Side-chain swaps in a nanobody directed at a Pseudomonas PAS domain protein

The target is a PAS domain S-box-containing protein from Pseudomonas, possibly a single domain of it, with the sequence: MFNKALKSELMARTAELATYKGLVGALERSMAVVEFSPDGKVLRANENFLSTMGYRADQLAGLSHRDFCTSALAGSAEYREFWNQLRAGQFVSGTFQRVGGQGQHIWLEASYNPVKDENGRVVKVVKYALDVTAKVASEAETRGRLAALDRAMAVIEFDLGGNVLTANDSSRS

The site combines short helical stretches and their adjoining loops with a glycine-rich turn between two strands. The starting binder is a 114-residue nanobody: QVQLVESGGGLVQAEGSLRLSCLVSGDDIGDHHVGWYRQAPGKQREFVARIGFSGVPFYADSVRGRFTISKDNSKKTLYLQMGSLQPEDTAVYYCRLEEYPDYWGQGTQVTVSS

Folding the sequences together gives this model.
Amino acid sequence: MFNKALKSELMARTAELATYKGLVGALERSMAVVEFSPDGKVLRANENFLSTMGYRADQLAGLSHRDFCTSALAGSAEYREFWNQLRAGQFVSGTFQRVGGQGQHIWLEASYNPVKDENGRVVKVVKYALDVTAKVASEAETRGRLAALDRAMAVIEFDLGGNVLTANDSSRS
Amino acid sequence: QVQLVESGGGLVQAEGSLRLSCLVSGDDIGDHHVGWYRQAPGKQREFVARIGFSGVPFYADSVRGRFTISKDNSKKTLYLQMGSLQPEDTAVYYCRLEEYPDYWGQGTQVTVSS
């Protein structure tokens, strides 16, 4: 009777663990993943994160979240508050500008997910991110084209007297 | 008000060594990502090495294993130790204090003869 109950419990917990591993694995295959200590030190990162940020695995030791941020952000009160929120267990998400290993600018769409222990203390923060640098660049190019077209259309617009209006950007319908 | 002054460049034979220094005044290098870049004649300026807040260095593939970046925050000085130099390393070397705004030095010439 004890052996049957223990075997059933072990099988149930093993199946549950496999399910959680499968869910985590799916995210790891599609997203850049990095884990931080509550004080912002890098604990680990997956290959997608390394490739996105331009780092090798042997460069992770000693890195902190500040190393991925611009100098202006890293020294700011907003940055200190950002980490205070994470240590308090708050999820944070958004689109973030970051700095890669060669100083290149990278845009990440990301969520920061505090992980708590049994006592409710944050023990790490898991970041899931997608590189949206090309999307941000494409949207900026598209926006610039639309603004230029809008100005060009304003220039050829006529008043009721048939004269071409010389426009600032305010002569648009 | 922030000034970067490179020194240590010169003429060296292939396989030789040089040590570049960049003295920073008007700011603390510990508050910035800092690095070395170079520009050969007729080419665009290219990344060589950088070191950030945590002191972890990063190198371009072309110099990894031959060059070592380091900094001394108390002396406000960034260094580049260049070893096993080749003619392809001939360039003007610039130090950079990233960002906002970026500060660049005037450059120091490194010439590697064959």

Residues are numbered sequentially along each chain, without an antibody numbering scheme. All structures and binding effects described here are inferred by computation, and none is measured. Each candidate is made from the baseline, the best design so far, and compared with it.

D31S+R50H+E98R is evaluated for its effect on binding, and the prediction is strongly unfavorable. In the baseline, binder Arg50 in CDR2 hydrogen-bonds to the backbone of target Gly100 and Gly101 in the turn. Binder Glu98 bonds through its backbone to target Ser71, which Asp31 only grazes. The candidate cannot be placed reliably on the target. Losing the arginine is a plausible cause, although no swap is isolated.

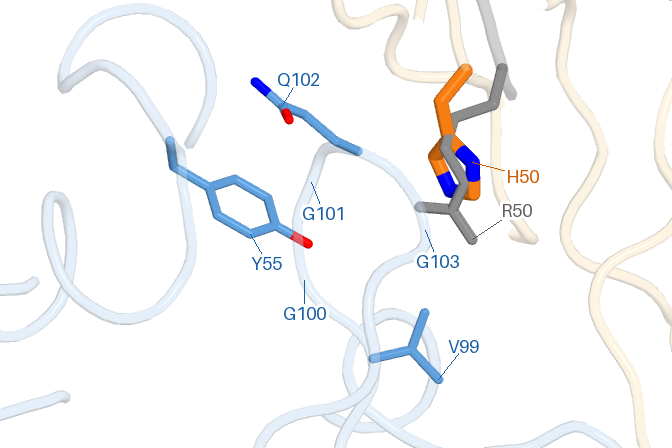
R50H beside target Gly100, Gly101 and Gln102, with the old side chain gray, the new one orange and target residues blue. In every panel, a dashed line is a polar contact in that particular model; a bond that most other predictions lack is treated as absent in the text.

The modelled interface after S54M is much less stable. Binder Ser54 in CDR2 hydrogen-bonds to target Asp67 and the backbone of Gly62, whereas methionine yields no dependable complex. The likely explanation is that a long, nonpolar side chain neither fits here nor replaces the hydroxyl.

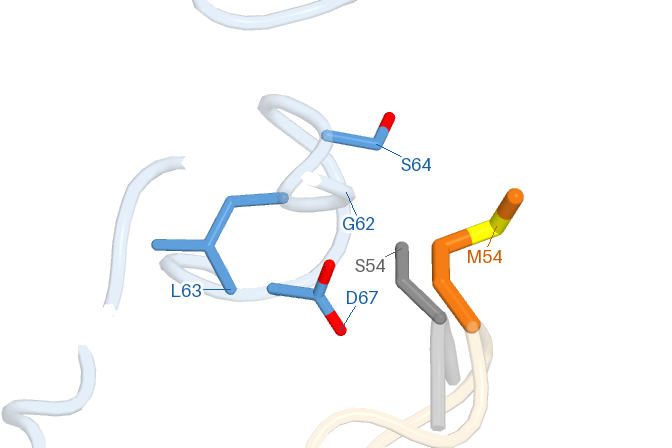
S54M among target Gly62, Leu63, Ser64 and Asp67.

Following R50E+F53L+V56A, predicted binding is greatly reduced. These CDR2 swaps remove Arg50 from the target's turn, Phe53 from target Arg66, Ser71 and Ala74, and Val56 from target Gly62 and Leu63. No convincing binding geometry remains. Glutamate cannot donate hydrogen bonds to backbone carbonyls as arginine can, which may contribute.

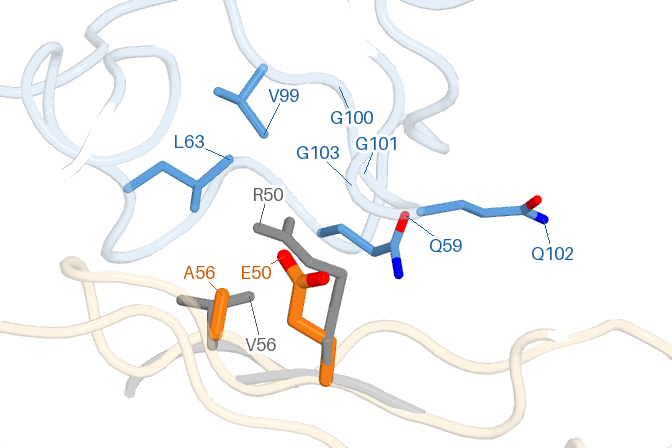
R50E+V56A, laid onto the baseline pose, near target Gln59, Leu63 and Gly101.

H33T+P57T+E99T, compared with the baseline, is predicted to reduce affinity sharply. Binder His33 in CDR1 rests on target Asp67 and bonds to the backbone of Cys69. Binder Glu99 in CDR3 lies against target Thr70, and Pro57 in CDR2 brushes target Gln59. With the threonines, the nanobody's placement becomes uncertain. Threonine may be too short to replace His33 or Glu99, but the effects cannot be separated.

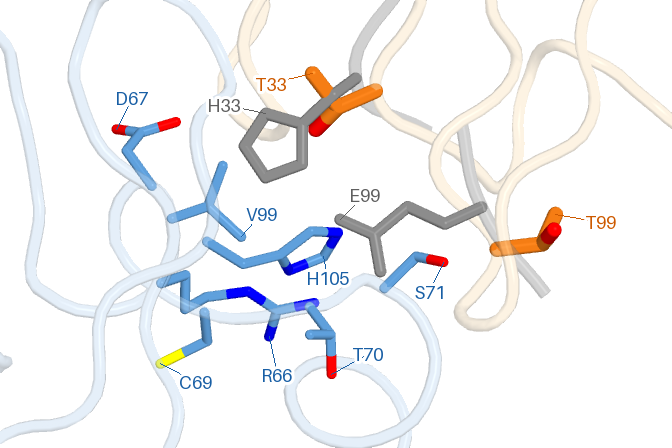
H33T+E99T near target Asp67, Cys69 and Thr70.

For D102S, the computed effect on binding is neutral. Neither side chain at this CDR3 position makes lasting contact with the target, and the starting design remains the baseline.

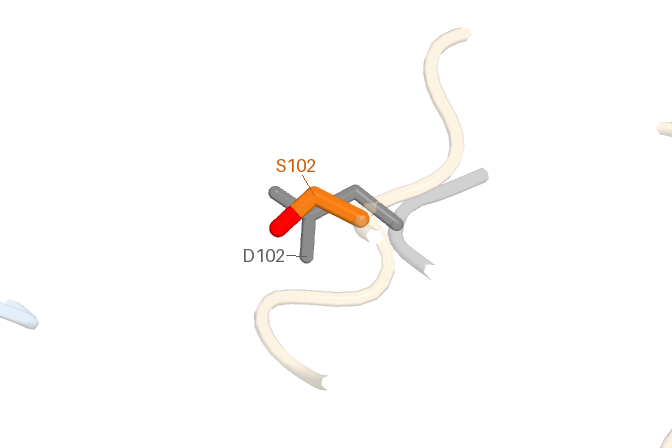
D102S, with no target residue close enough to be drawn.

The interface after F53S is predicted to be less stable. The binder's phenyl ring covers target Arg66, Ser71 and Ala74, while serine only skims Arg66 and Asp67. The backbone hydrogen bond from this position to Asp67 disappears, as does the bond from binder Ser54 to target Gly62. Nonpolar bulk here therefore seems to help seat the neighboring part of CDR2.

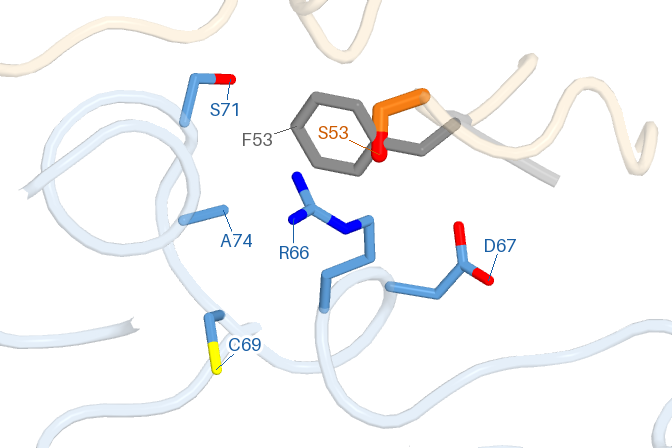
F53S facing target Arg66, Asp67, Ser71 and Ala74.

Following S54R, modelled binding falls steeply. In place of the serine's bonds to target Gly62 and Asp67, no credible complex emerges. Arginine could in principle pair with the aspartate, so its failure alongside methionine suggests that this position has little room.

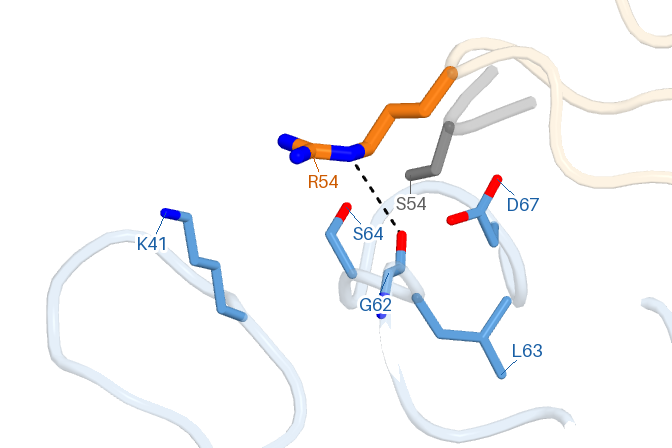
S54R near target Lys41, Gly62 and Asp67.

D31T+V56S+Y100K is predicted to preserve the baseline's affinity and is not carried forward. Binder Ser56 trades valine's nonpolar contact with target Gly62 and Leu63 for a hydrogen bond to the Gly62 backbone, perhaps an even exchange. Binder Thr31 still only grazes target Ser71, and position 100 has no persistent partner before or after.

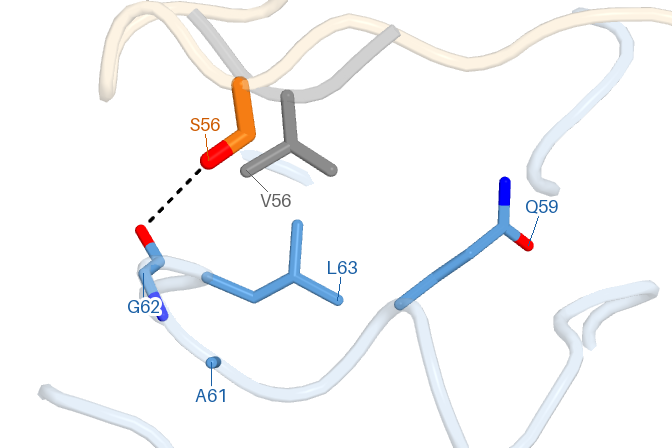
V56S beside target Ala61, Gly62 and Leu63.

Y100N is evaluated for its effect on binding, and the prediction is favorable, making it the new baseline. Neither tyrosine nor asparagine at this CDR3 position touches the target consistently, so the contacts do not explain the gain.

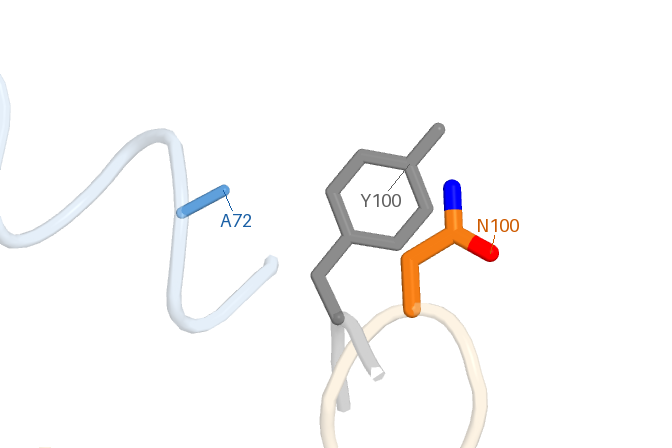
Y100N near target Ala72.

After E98H, the modelled interface is about as stable as before, and the baseline stands. Binder His98 in CDR3 keeps the backbone hydrogen bond to target Ser71 and adds contact with Gly103, while other contacts are both gained and lost. A bond made through the main chain plausibly depends little on the side chain.

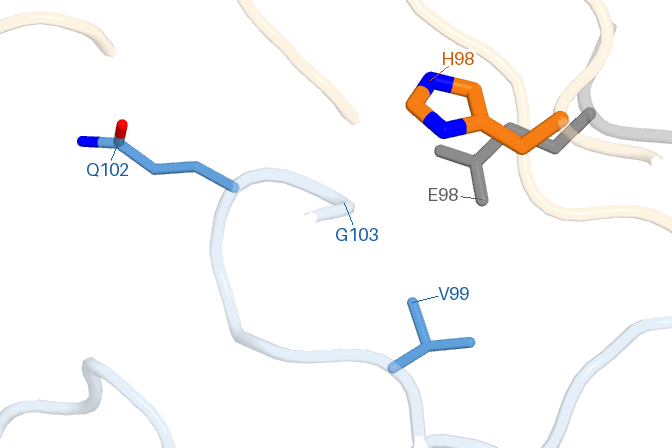
E98H near target Val99, Gln102 and Gly103.

Following H33N+V56W+F58Y, binding is expected to be much weaker. Binder Asn33 keeps the bond to target Cys69 but loses histidine's hold on Asp67. In CDR2, Trp56 and Tyr58 add hydrogen bonds to the backbones of target Ala61 and Gly54, respectively. Meanwhile binder Arg50 gives up target Gly101 and Gln102 for Tyr55 and Asp67. The new bonds may fail to repay this disturbance, though no single swap can be blamed.

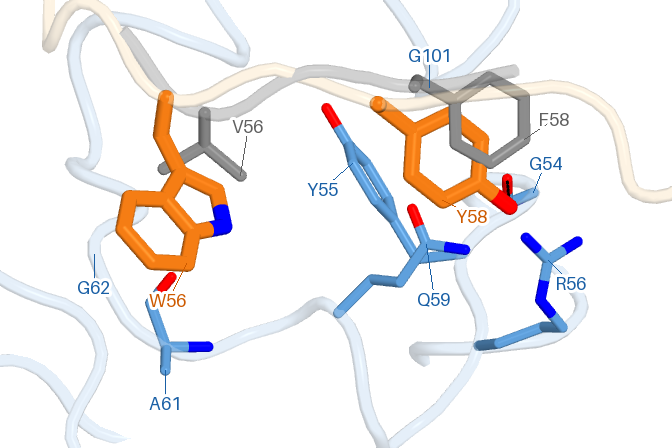
V56W+F58Y near target Gly54, Tyr55, Gln59 and Ala61.

G52V, compared with the baseline, is predicted to enhance affinity greatly and is kept alongside Y100N. Binder Gly52 in CDR2 scarcely reaches target Asp67, whereas valine sits against it. Binder Phe53 also gains contact with Asp67, Phe58 exchanges target Gln102 for Tyr55, and Glu99 forms a main-chain hydrogen bond with target Ala72. Valine probably fills a gap, and its branched side chain may also stiffen the loop.

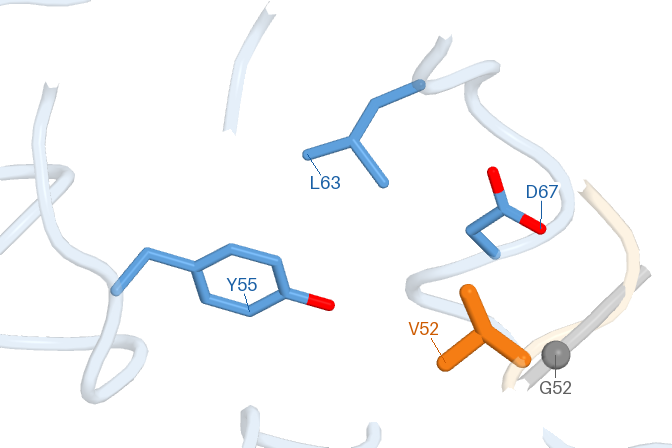
G52V beside target Tyr55, Leu63 and Asp67.

For F53L+F58L+E98D, the computed effect on binding is favorable, and all three swaps enter the baseline. Binder Leu53 covers less of the target than phenylalanine but retains contact with Arg66 and the backbone bond to Asp67. Leu58 still meets target Tyr55, Gln59 and Gly101, and Asp98 keeps the bond to target Ser71. Elsewhere, binder Tyr37 and Arg96 gain bonds to the backbones of target Gln102 and Gly103, and binder Arg64 forms a salt bridge with target Asp58. Binder Glu99 releases target Ala72 and His105, and Asn100 leaves Ser71. The smaller side chains may together let the nanobody settle toward the turn.

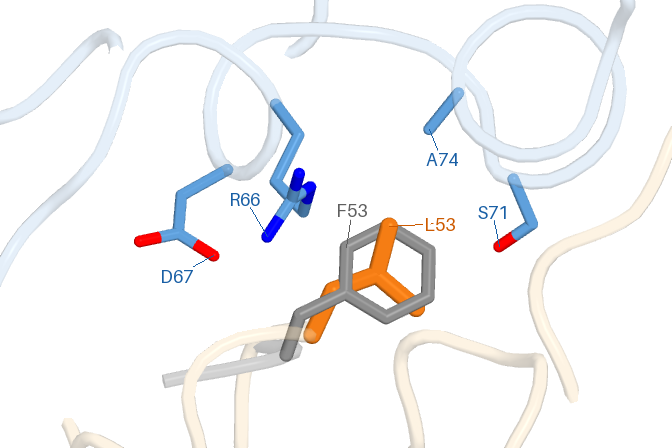
F53L facing target Arg66, Asp67, Ser71 and Ala74.

The interface after H32N+P57K+D98E is predicted to be about as stable as before, and the swaps are set aside. Binder Asn32 in CDR1 meets target Ser71 more fully than histidine does, and neighboring His33 also settles against it. Position 57 stays free of regular contact, and Glu98 makes the same backbone bond as aspartate.

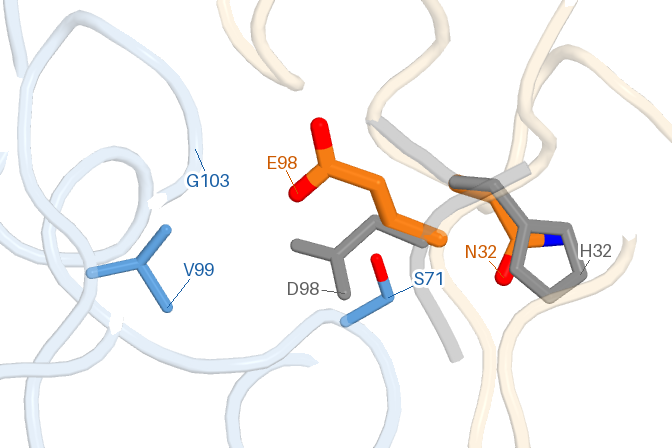
H32N+D98E near target Ser71, Val99 and Gly103.

Following H33W, predicted binding is essentially unaltered, so histidine stays. The binder's tryptophan keeps the backbone bond to target Ser71 but exchanges Asp67 and Cys69 for Val99 and Gly103, while binder Leu53 and Asp98 gain contacts with Ser71. These additions apparently offset the losses.

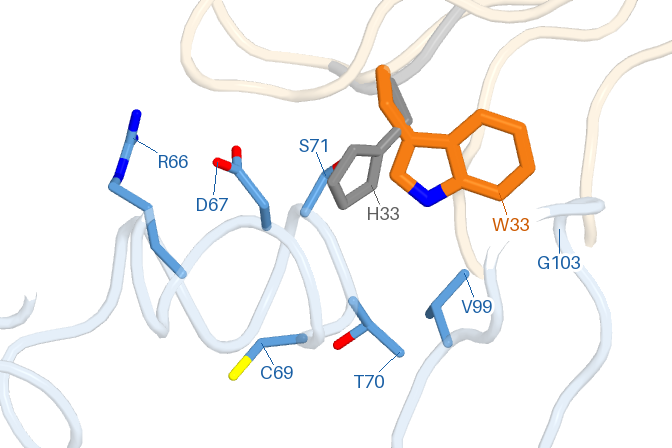
H33W among target Asp67, Cys69, Ser71, Val99 and Gly103.

The best design overall carries G52V+F53L+F58L+E98D+Y100N, has a confidently modelled interface, and is predicted to bind far better than the start: QVQLVESGGGLVQAEGSLRLSCLVSGDDIGDHHVGWYRQAPGKQREFVARIVLSGVPLYADSVRGRFTISKDNSKKTLYLQMGSLQPEDTAVYYCRLDENPDYWGQGTQVTVSS

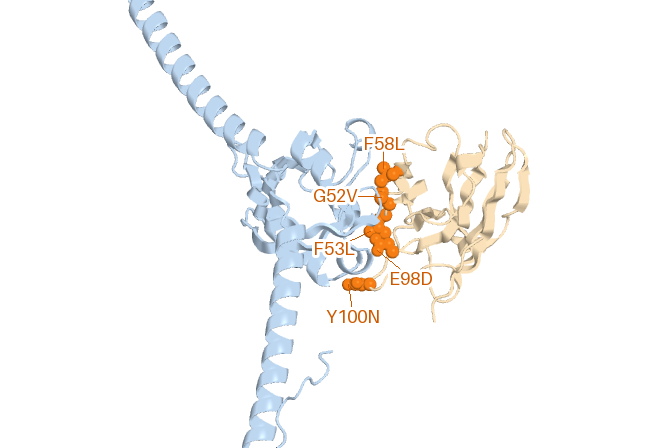
The whole final complex, with the target pale blue, the binder pale orange and side chains that differ from the start as orange spheres.

The predictions favor a binder whose CDR2 carries the interface. Around target Asp67, they prefer a compact nonpolar valine at binder position 52, a hydrophobic leucine or phenylalanine at 53, and a small, hydrogen-bonding serine at 54. At the target's turn, the preferred design offers hydrogen-bond donors to the backbone through Arg50, Tyr37 and Arg96, with nonpolar support from Phe47 and Leu58. Framework Asp61 and Arg64 pair with target Arg56 and Asp58. Binder position 33 accepts histidine or tryptophan, 56 valine or serine, and 98 aspartate, glutamate or histidine, while asparagine is preferred to tyrosine at 100 for reasons that remain unclear. The predictions argue against long side chains at 54, against shrinking 53 to serine and, on evidence from combined swaps only, against replacing Arg50 or shortening His33.